# A helical minibinder against a Chthonomonas receiver domain

The starting design is a helical minibinder of 89 residues, and its target is a response regulator receiver domain from Chthonomonas. Modelling finds no settled way for it to sit on the target, so none of its side chains can be assigned a partner. Every structure and binding effect described here is a computational prediction, not a measurement.

Target sequence: MNPSSTPTVLIVNPDLLSSSRLESALKSLGWSVITARTQDEALARLHHLTPTLVLINFNIEGLQPLVITERAKSLHPSIKVLGFVSHTRLSEMRPKAQIAGCDKLVANSALQERLPQILAGLFPKRAALKNAK

Starting binder: SLKETVRMVLARRALAFSDEHIAELREAAEKEDYERFKATLRRALKGQPVSERRFQAKIEIIRTMSKKELLELVEAIRKAKAELLRAMQ

This is the structural model for those sequences.
């Protein structure tokens, strides 16, 4: 995390309503937000830019989130990948996400309720700097 | 399935595997030599996995694979490498 630049998150999510809410929440936490609504758009974004974080919806059949995850980590190993999924699918998806390279997979409710804490866990050096102030 | 996920991940990294690596993986699969298979995978990926935990997770799944499934995995890597090399030309 470079303090002289704003960190960028790529939100991969076809659902416009939840994307708007996530974008607002992340902007309020100091992130620059770029979105992708389709599989091909997500892959194209990853080809042309290196976000600090990729935030992926694992619920939607129109995406292949495991492929996007593997591609992000293959192109740019420093990228953190955070996925979100319904709580009923979490136990099924977590080992697959781990194999593909996902840094953390959370339930939808956890994302809504604990986004700052989840981000602090993914970027502990950034969290440590804020606490020292 | 978890086996399909392992195949996808390794096939996507197929360019890391030399033809010698692929031949050795096939031989290990034919003999059901899981330790040799693991050792060959580790060499091909050059000990650069982002996490040892993630490498071991793949190995745990590979240990559940039958001989046929191991051979299918090796073939998936071989085919993916050939396709990626063709796309680069």
């Amino acid at each position: 995390m470079n303090p002289s630049s704003t960190p960028t998150v790529l939100i991969v999510n076809p659902d416009l309503l939840s994307s708007s809410r996530l974008e607002s929440a992340l902007k309020s936490l100091g992130w620059s937000v770029i979105t992708a609504r389709t599989q091909d758009e997500a892959l194209a974004r990853l080809h042309h830019l290196t976000p600090t974080l990729v935030l992926i919806n694992f619920n939607i059949e129109g995406l292949q989130p495991l492929v996007i995850t593997e591609r992000a980590k293959s192109l740019h190993p420093s990228i953190k990948v955070l996925g979100f999924v319904s709580h009923t699918r979490l136990s099924e998806m977590r080992p697959k996400a781990q194999i593909a390279g996902c840094d953390k997979l959370v339930a939808n409710s956890a994302l809504q309720e604990r986004l700052p804490q989840i981000l602090a866990g993914l970027f502990p050096k950034r969290a440590a700097l804020k606490n020292a102030k | 399935s978890l086996k399909e996920t392992v195949r996808m991940v390794l096939a996507r990294r197929a360019l890391a595997f030399s033809d010698e690596h692929i031949a050795e993986l096939r031989e290990a699969a034919e003999k059901e030599d899981y330790e040799r298979f693991k050792a060959t995978l580790r060499r091909a990926l050059k000990g650069q996995p982002v996490s040892e935990r993630r490498f071991q997770a793949k190995i745990e799944i590979i240990r559940t694979m039958s001989k046929k499934e191991l051979l299918e995995l090796v073939e998936a890597i071989r085919k993916a490498k050939a396709e990626l090399l063709r796309a680069m030309q």

Each step makes substitutions in the current lead, the best design so far, and compares the variant with it. Substitutions always belong to the binder, and target residues are identified as such.

## Step 1. R13L

The R13L variant is predicted to bind the target less tightly than the current lead, here the starting design. Leucine replaces a long, positively charged side chain on helix 1 with a shorter hydrocarbon that cannot form salt bridges or hydrogen bonds. Neither design is placed reliably, so no particular contact accounts for the loss. R13 stays.

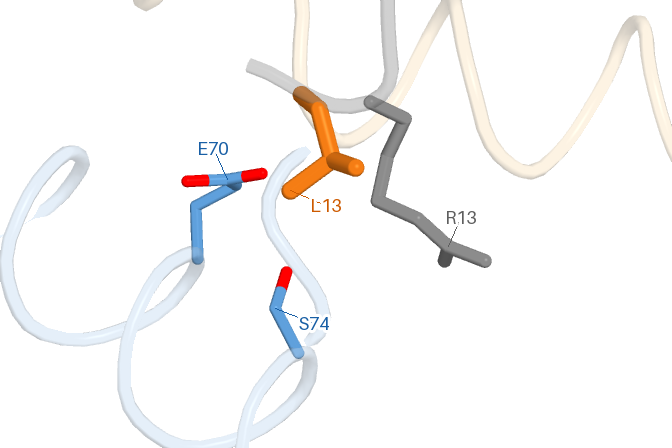
R13L with target E70 and S74, showing the old side chain in gray, the new one in orange and target residues in blue. Throughout, dashed lines are the polar contacts of just the one model drawn; the text follows the consensus of the predictions, so the two can differ.

## Step 2. V9K

In the presence of V9K, modelled binding appears diminished. A compact nonpolar residue on helix 1 becomes a flexible, charged one. Burying lysine without an acidic partner is generally costly, but with both poses uncertain, that explanation remains a conjecture. The current lead keeps V9.

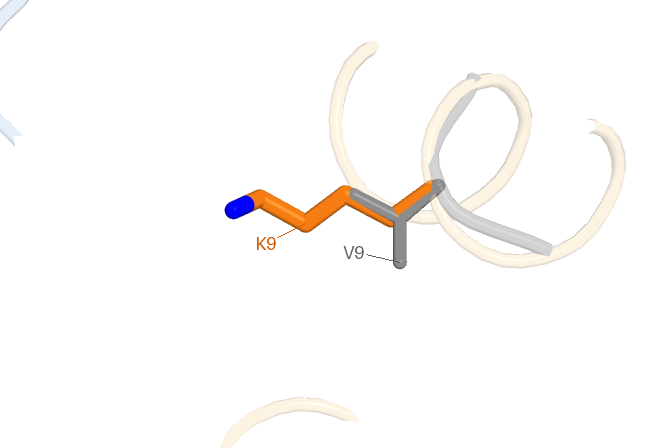
V9K, with the old binder laid onto the new pose and no target residue near enough to draw.

## Step 3. R13Y

By prediction, R13Y probably leaves the binder holding the target less tightly. Tyrosine offers bulk and a hydrogen-bonding hydroxyl, yet the binder's placement remains unresolved. Leucine and tyrosine both remove the positive charge, which suggests that charge matters at this helix 1 position. Arginine is retained.

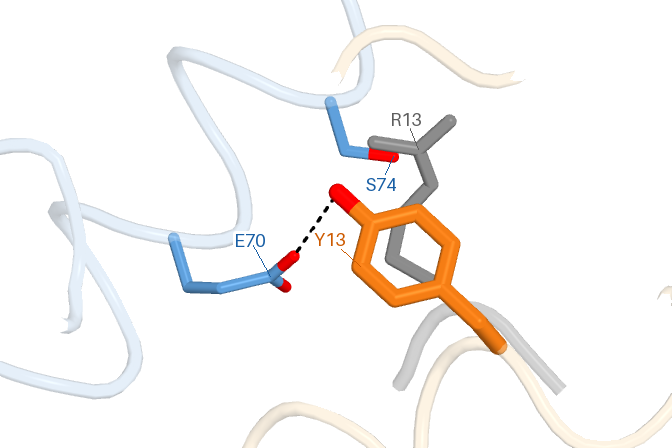
R13Y beside target residues E70 and S74.

## Step 4. L2A

The L2A variant is computed to engage the target less strongly than the current lead does. Alanine suits a helix well, but it removes most of the side chain from this position at the beginning of helix 1. Lost surface is a possible cause, although there is no dependable pose to confirm it. The substitution is dropped.

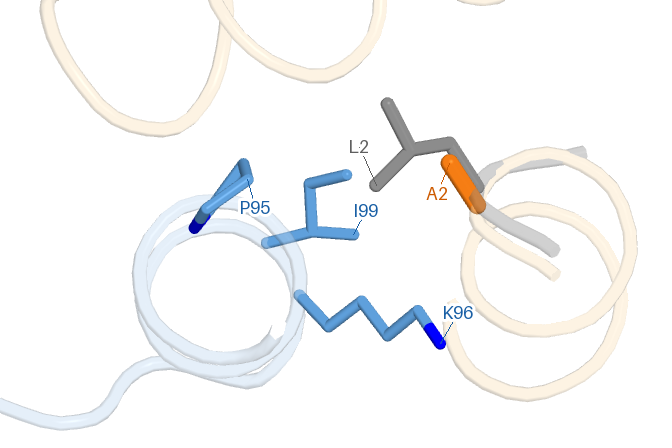
L2A with target residues P95, K96 and I99.

## Step 5. R53V

The R53V variant should, according to the calculation, bind less tightly than the current lead. On helix 4, valine removes both reach and charge, and its branching next to the backbone is less favorable in a helix. Without a defined interface, these effects cannot be separated. R53 remains.

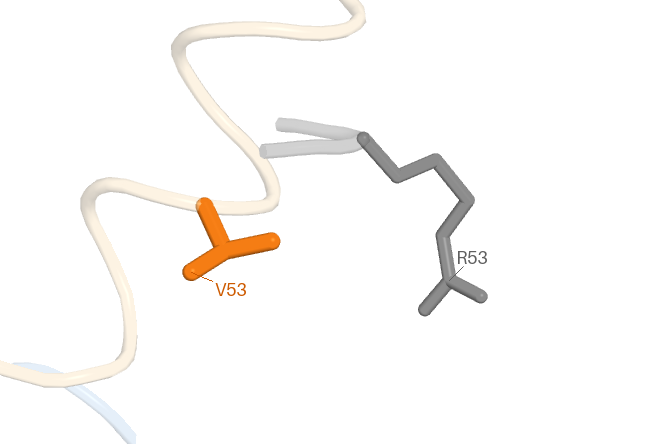
R53V, with the old binder superimposed on the new pose and no target residue within drawing range.

## Step 6. M8Y and R53H

With M8Y and R53H together, predicted binding appears diminished. Two flexible side chains give way to rigid rings, tyrosine on helix 1 and a mostly neutral histidine on helix 4. Losing R53 again accompanies a decline, but either substitution could be responsible, and the uncertain poses offer no guidance. Neither is carried forward.

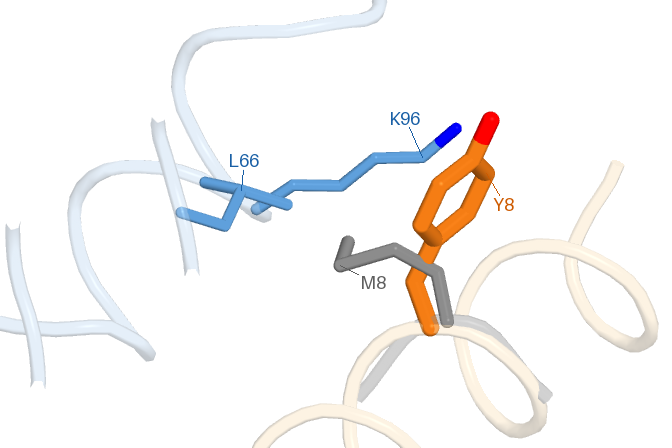
M8Y with target L66 and K96, the old binder laid onto the new pose.

## Step 7. V9I

V9I probably leaves the binder with weaker computed binding. This is a conservative change on helix 1, since isoleucine keeps valine's branching and nonpolar character and adds only a methylene group. The result may reflect limited room, though neither design docks clearly enough to show it. Valine stays.

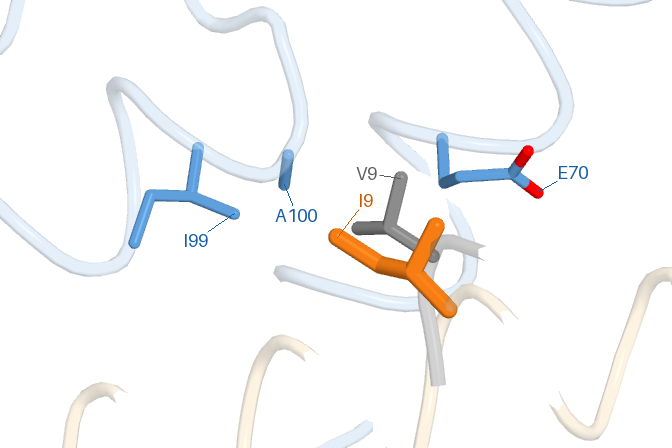
V9I among target residues E70, I99 and A100.

## Step 8. V6L

The V6L variant engages the target less strongly in the model than the current lead does. Leucine keeps this helix 1 position hydrophobic while lengthening the side chain and moving its branch outward. No trustworthy contacts explain the result, but hydrophobicity alone seems insufficient. V6 is kept.

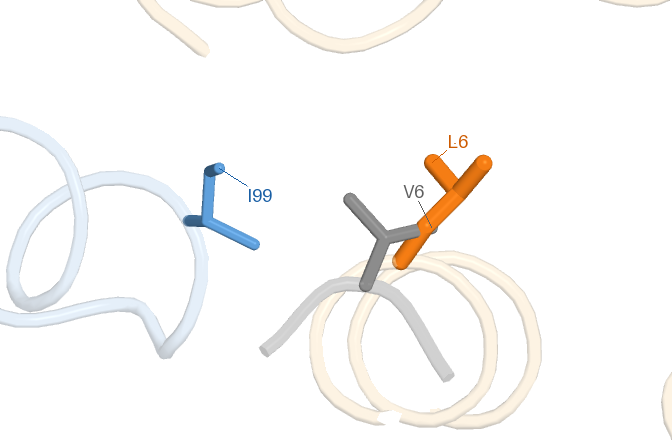
V6L next to target residue I99.

## Step 9. V9M

The V9M variant is expected to bind less tightly than the current lead. Methionine is nonpolar, unbranched and adaptable, yet the complex remains ill defined. Lysine, isoleucine and methionine are all larger than valine, so size is a plausible common cause at this helix 1 position. The current lead is unchanged.

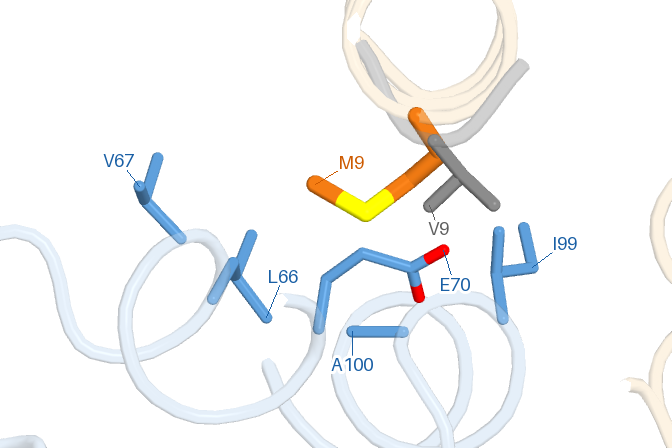
V9M with target residues L66, V67, E70, I99 and A100.

## Step 10. V6G

In the presence of V6G, computed binding appears reduced. Glycine removes the side chain and tends to loosen a helix. Contacts again cannot be assigned, but losses with both a larger and a smaller residue suggest that helix 1 favors something of valine's size and shape here. V6 remains.

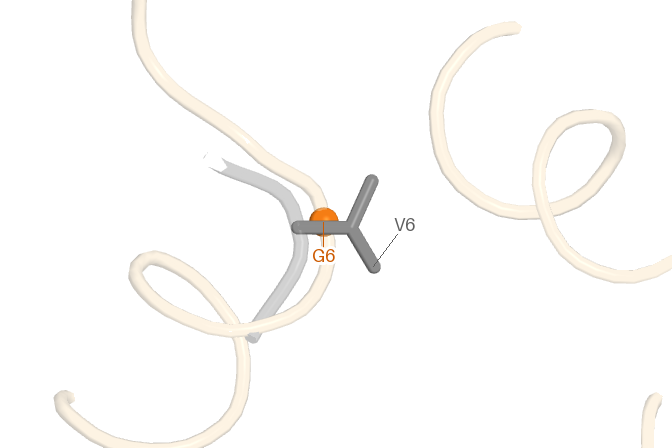
V6G, with the old binder overlaid on the new pose and no target residue close enough to show.

## Step 11. M88N

M88N probably leaves the binder with tighter predicted binding. Near the end of helix 5, a hydrophobic side chain becomes a small polar amide, and the binder now takes a definite position, with helix 1 against the target.

N88 itself makes no lasting contact with the target, so its contacts do not explain the gain. An indirect effect on the binder's conformation or exposed surface is possible. The M88N variant becomes the current lead.

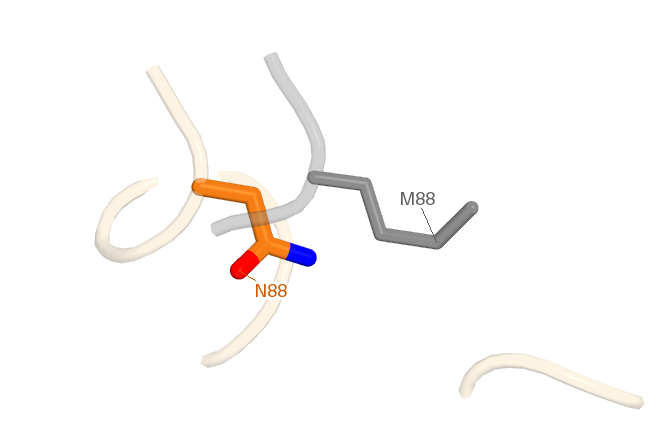
M88N, with no target residue near enough to draw.

## Step 12. V9K

Made in the M88N background, the V9K variant is predicted to engage the target far less strongly than the current lead does. Before the substitution, V9 on helix 1 nestles against target E70, I99 and A100. Afterward, the binder has no reliable placement.

Target E70 might look like a partner for lysine, but I99 and A100 make this a largely nonpolar niche. A long, charged side chain probably fits it poorly, consistent with the earlier losses for every larger residue at this position. V9 stays.

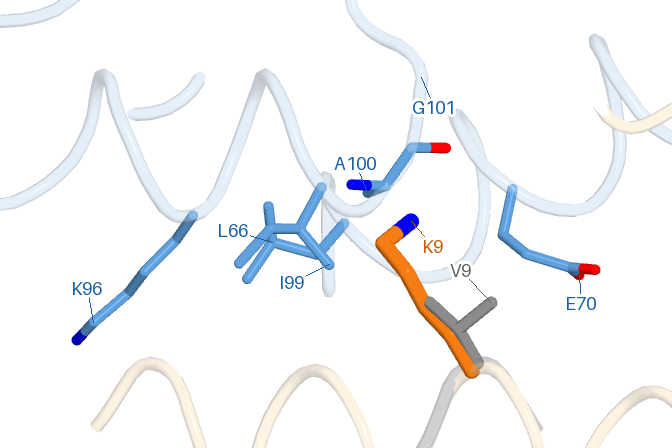
V9K laid onto the earlier design's pose, with target L66, E70, K96, I99, A100 and G101.

## Step 13. R13E

The R13E variant should, by prediction, bind far less tightly than the current lead. R13 on helix 1 forms a salt bridge with target E70 and rests against target S74. With glutamate there, the defined pose disappears.

Reversing the charge would put one carboxylate near another, turning attraction into repulsion. A need for positive charge also fits the losses with neutral leucine and tyrosine, although those were tested in the starting design. R13 is retained.

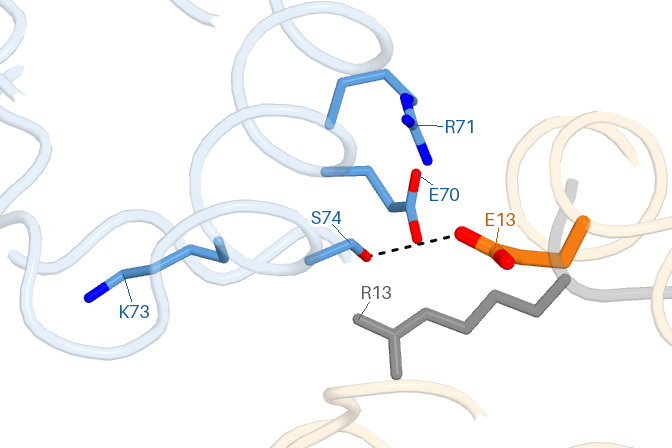
R13E with target residues E70, R71, K73 and S74.

## Step 14. P49G and R54N

In the presence of P49G and R54N, modelled binding appears greatly enhanced. In a binder loop, P49 lies against target S74 and P77, whereas G49 only grazes P77. On helix 4, R54 forms a salt bridge with target D103. N54 gives that up and hydrogen-bonds to the backbone of target Q98, while preserving the contact with target G101.

Neighbors on helix 4 also gain partners: binder R53 now meets target Q98, and binder A57 settles against target Q98 and I99. A more flexible loop and a shorter side chain may let the helix seat more closely, outweighing the lost salt bridge. Neither substitution is tested alone, so the credit belongs to the pair. Both join M88N in the current lead.

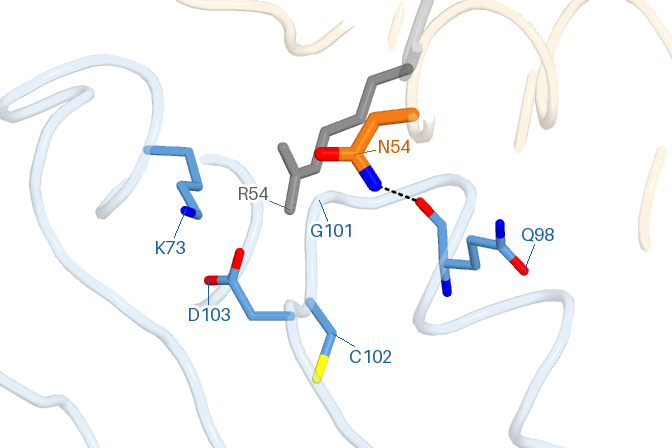
R54N with target residues K73, Q98, G101, C102 and D103.

## Step 15. L2N

L2N probably leaves the binder holding the target more tightly in the model. At the beginning of helix 1, L2 touches target P95, K96 and I99. N2 keeps the P95 contact, loses I99 and forms a hydrogen bond with K96.

A polar amide plausibly suits a position beside a charged lysine. Alanine, which lost ground in the starting design, shortens the side chain without offering such a bond, so smaller size alone is an unlikely explanation. L2N is carried forward.

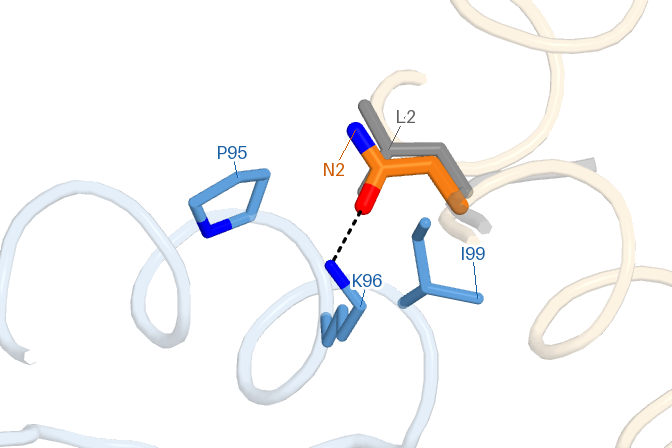
L2N beside target residues P95, K96 and I99.

## Step 16. T5D and I61F

The variant carrying T5D and I61F is computed to engage the target far less strongly than the current lead does. T5 on helix 1 lies against target K96 and I99, and I61 on helix 4 meets the same I99. With both replaced, the binder can no longer be placed with confidence.

Aspartate could pair with target K96, but it would also bring charge beside a hydrophobic residue, while phenylalanine may crowd the space that isoleucine fills. Either or both could cause the loss, and neither is kept.

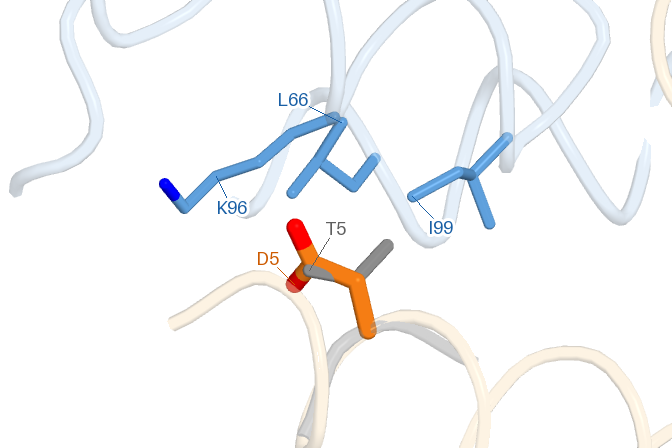
T5D laid onto the earlier design's pose, with target L66, K96 and I99.

## The resulting design

The best design overall is the variant from step 15, carrying L2N, P49G, R54N and M88N. Its predicted binding is far better than that of the starting design, and its interface is modelled with confidence.

Final binder: SNKETVRMVLARRALAFSDEHIAELREAAEKEDYERFKATLRRALKGQGVSERNFQAKIEIIRTMSKKELLELVEAIRKAKAELLRANQ

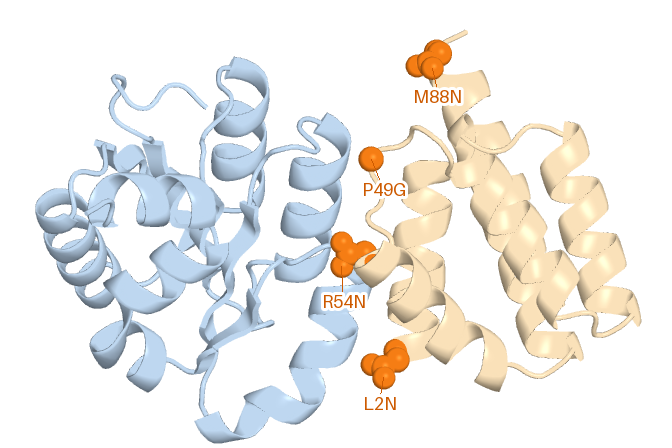
The whole final complex, with the target in pale blue, the binder in pale orange and side chains that differ from the start as orange spheres.

## What this target wants from a binder

The predictions favor two helices closing around target I99, which is contacted by binder T5, V6 and V9 from helix 1 and A57 and I61 from helix 4. Compact, uncharged side chains suit this center, with valine preferred over every alternative tried at positions 6 and 9. Alongside it, binder M8 covers target L66 and V67, and binder R12 lies against target V67 and E70. Position 13 favors arginine, which pairs with target E70.

Around this center, the favored design uses hydrogen bonds. Binder N2 bonds to target K96, while binder R53, N54 and K58 reach the target backbone at C102, Q98 and I99, respectively. Asparagine at 54 is favored in combination with glycine at 49, and asparagine at 88 helps without a steady contact.

The predictions argue against enlarging V9, resizing V6, neutralizing or reversing the charge of R13, replacing R53 with valine, and combining added charge at position 5 with aromatic bulk at position 61.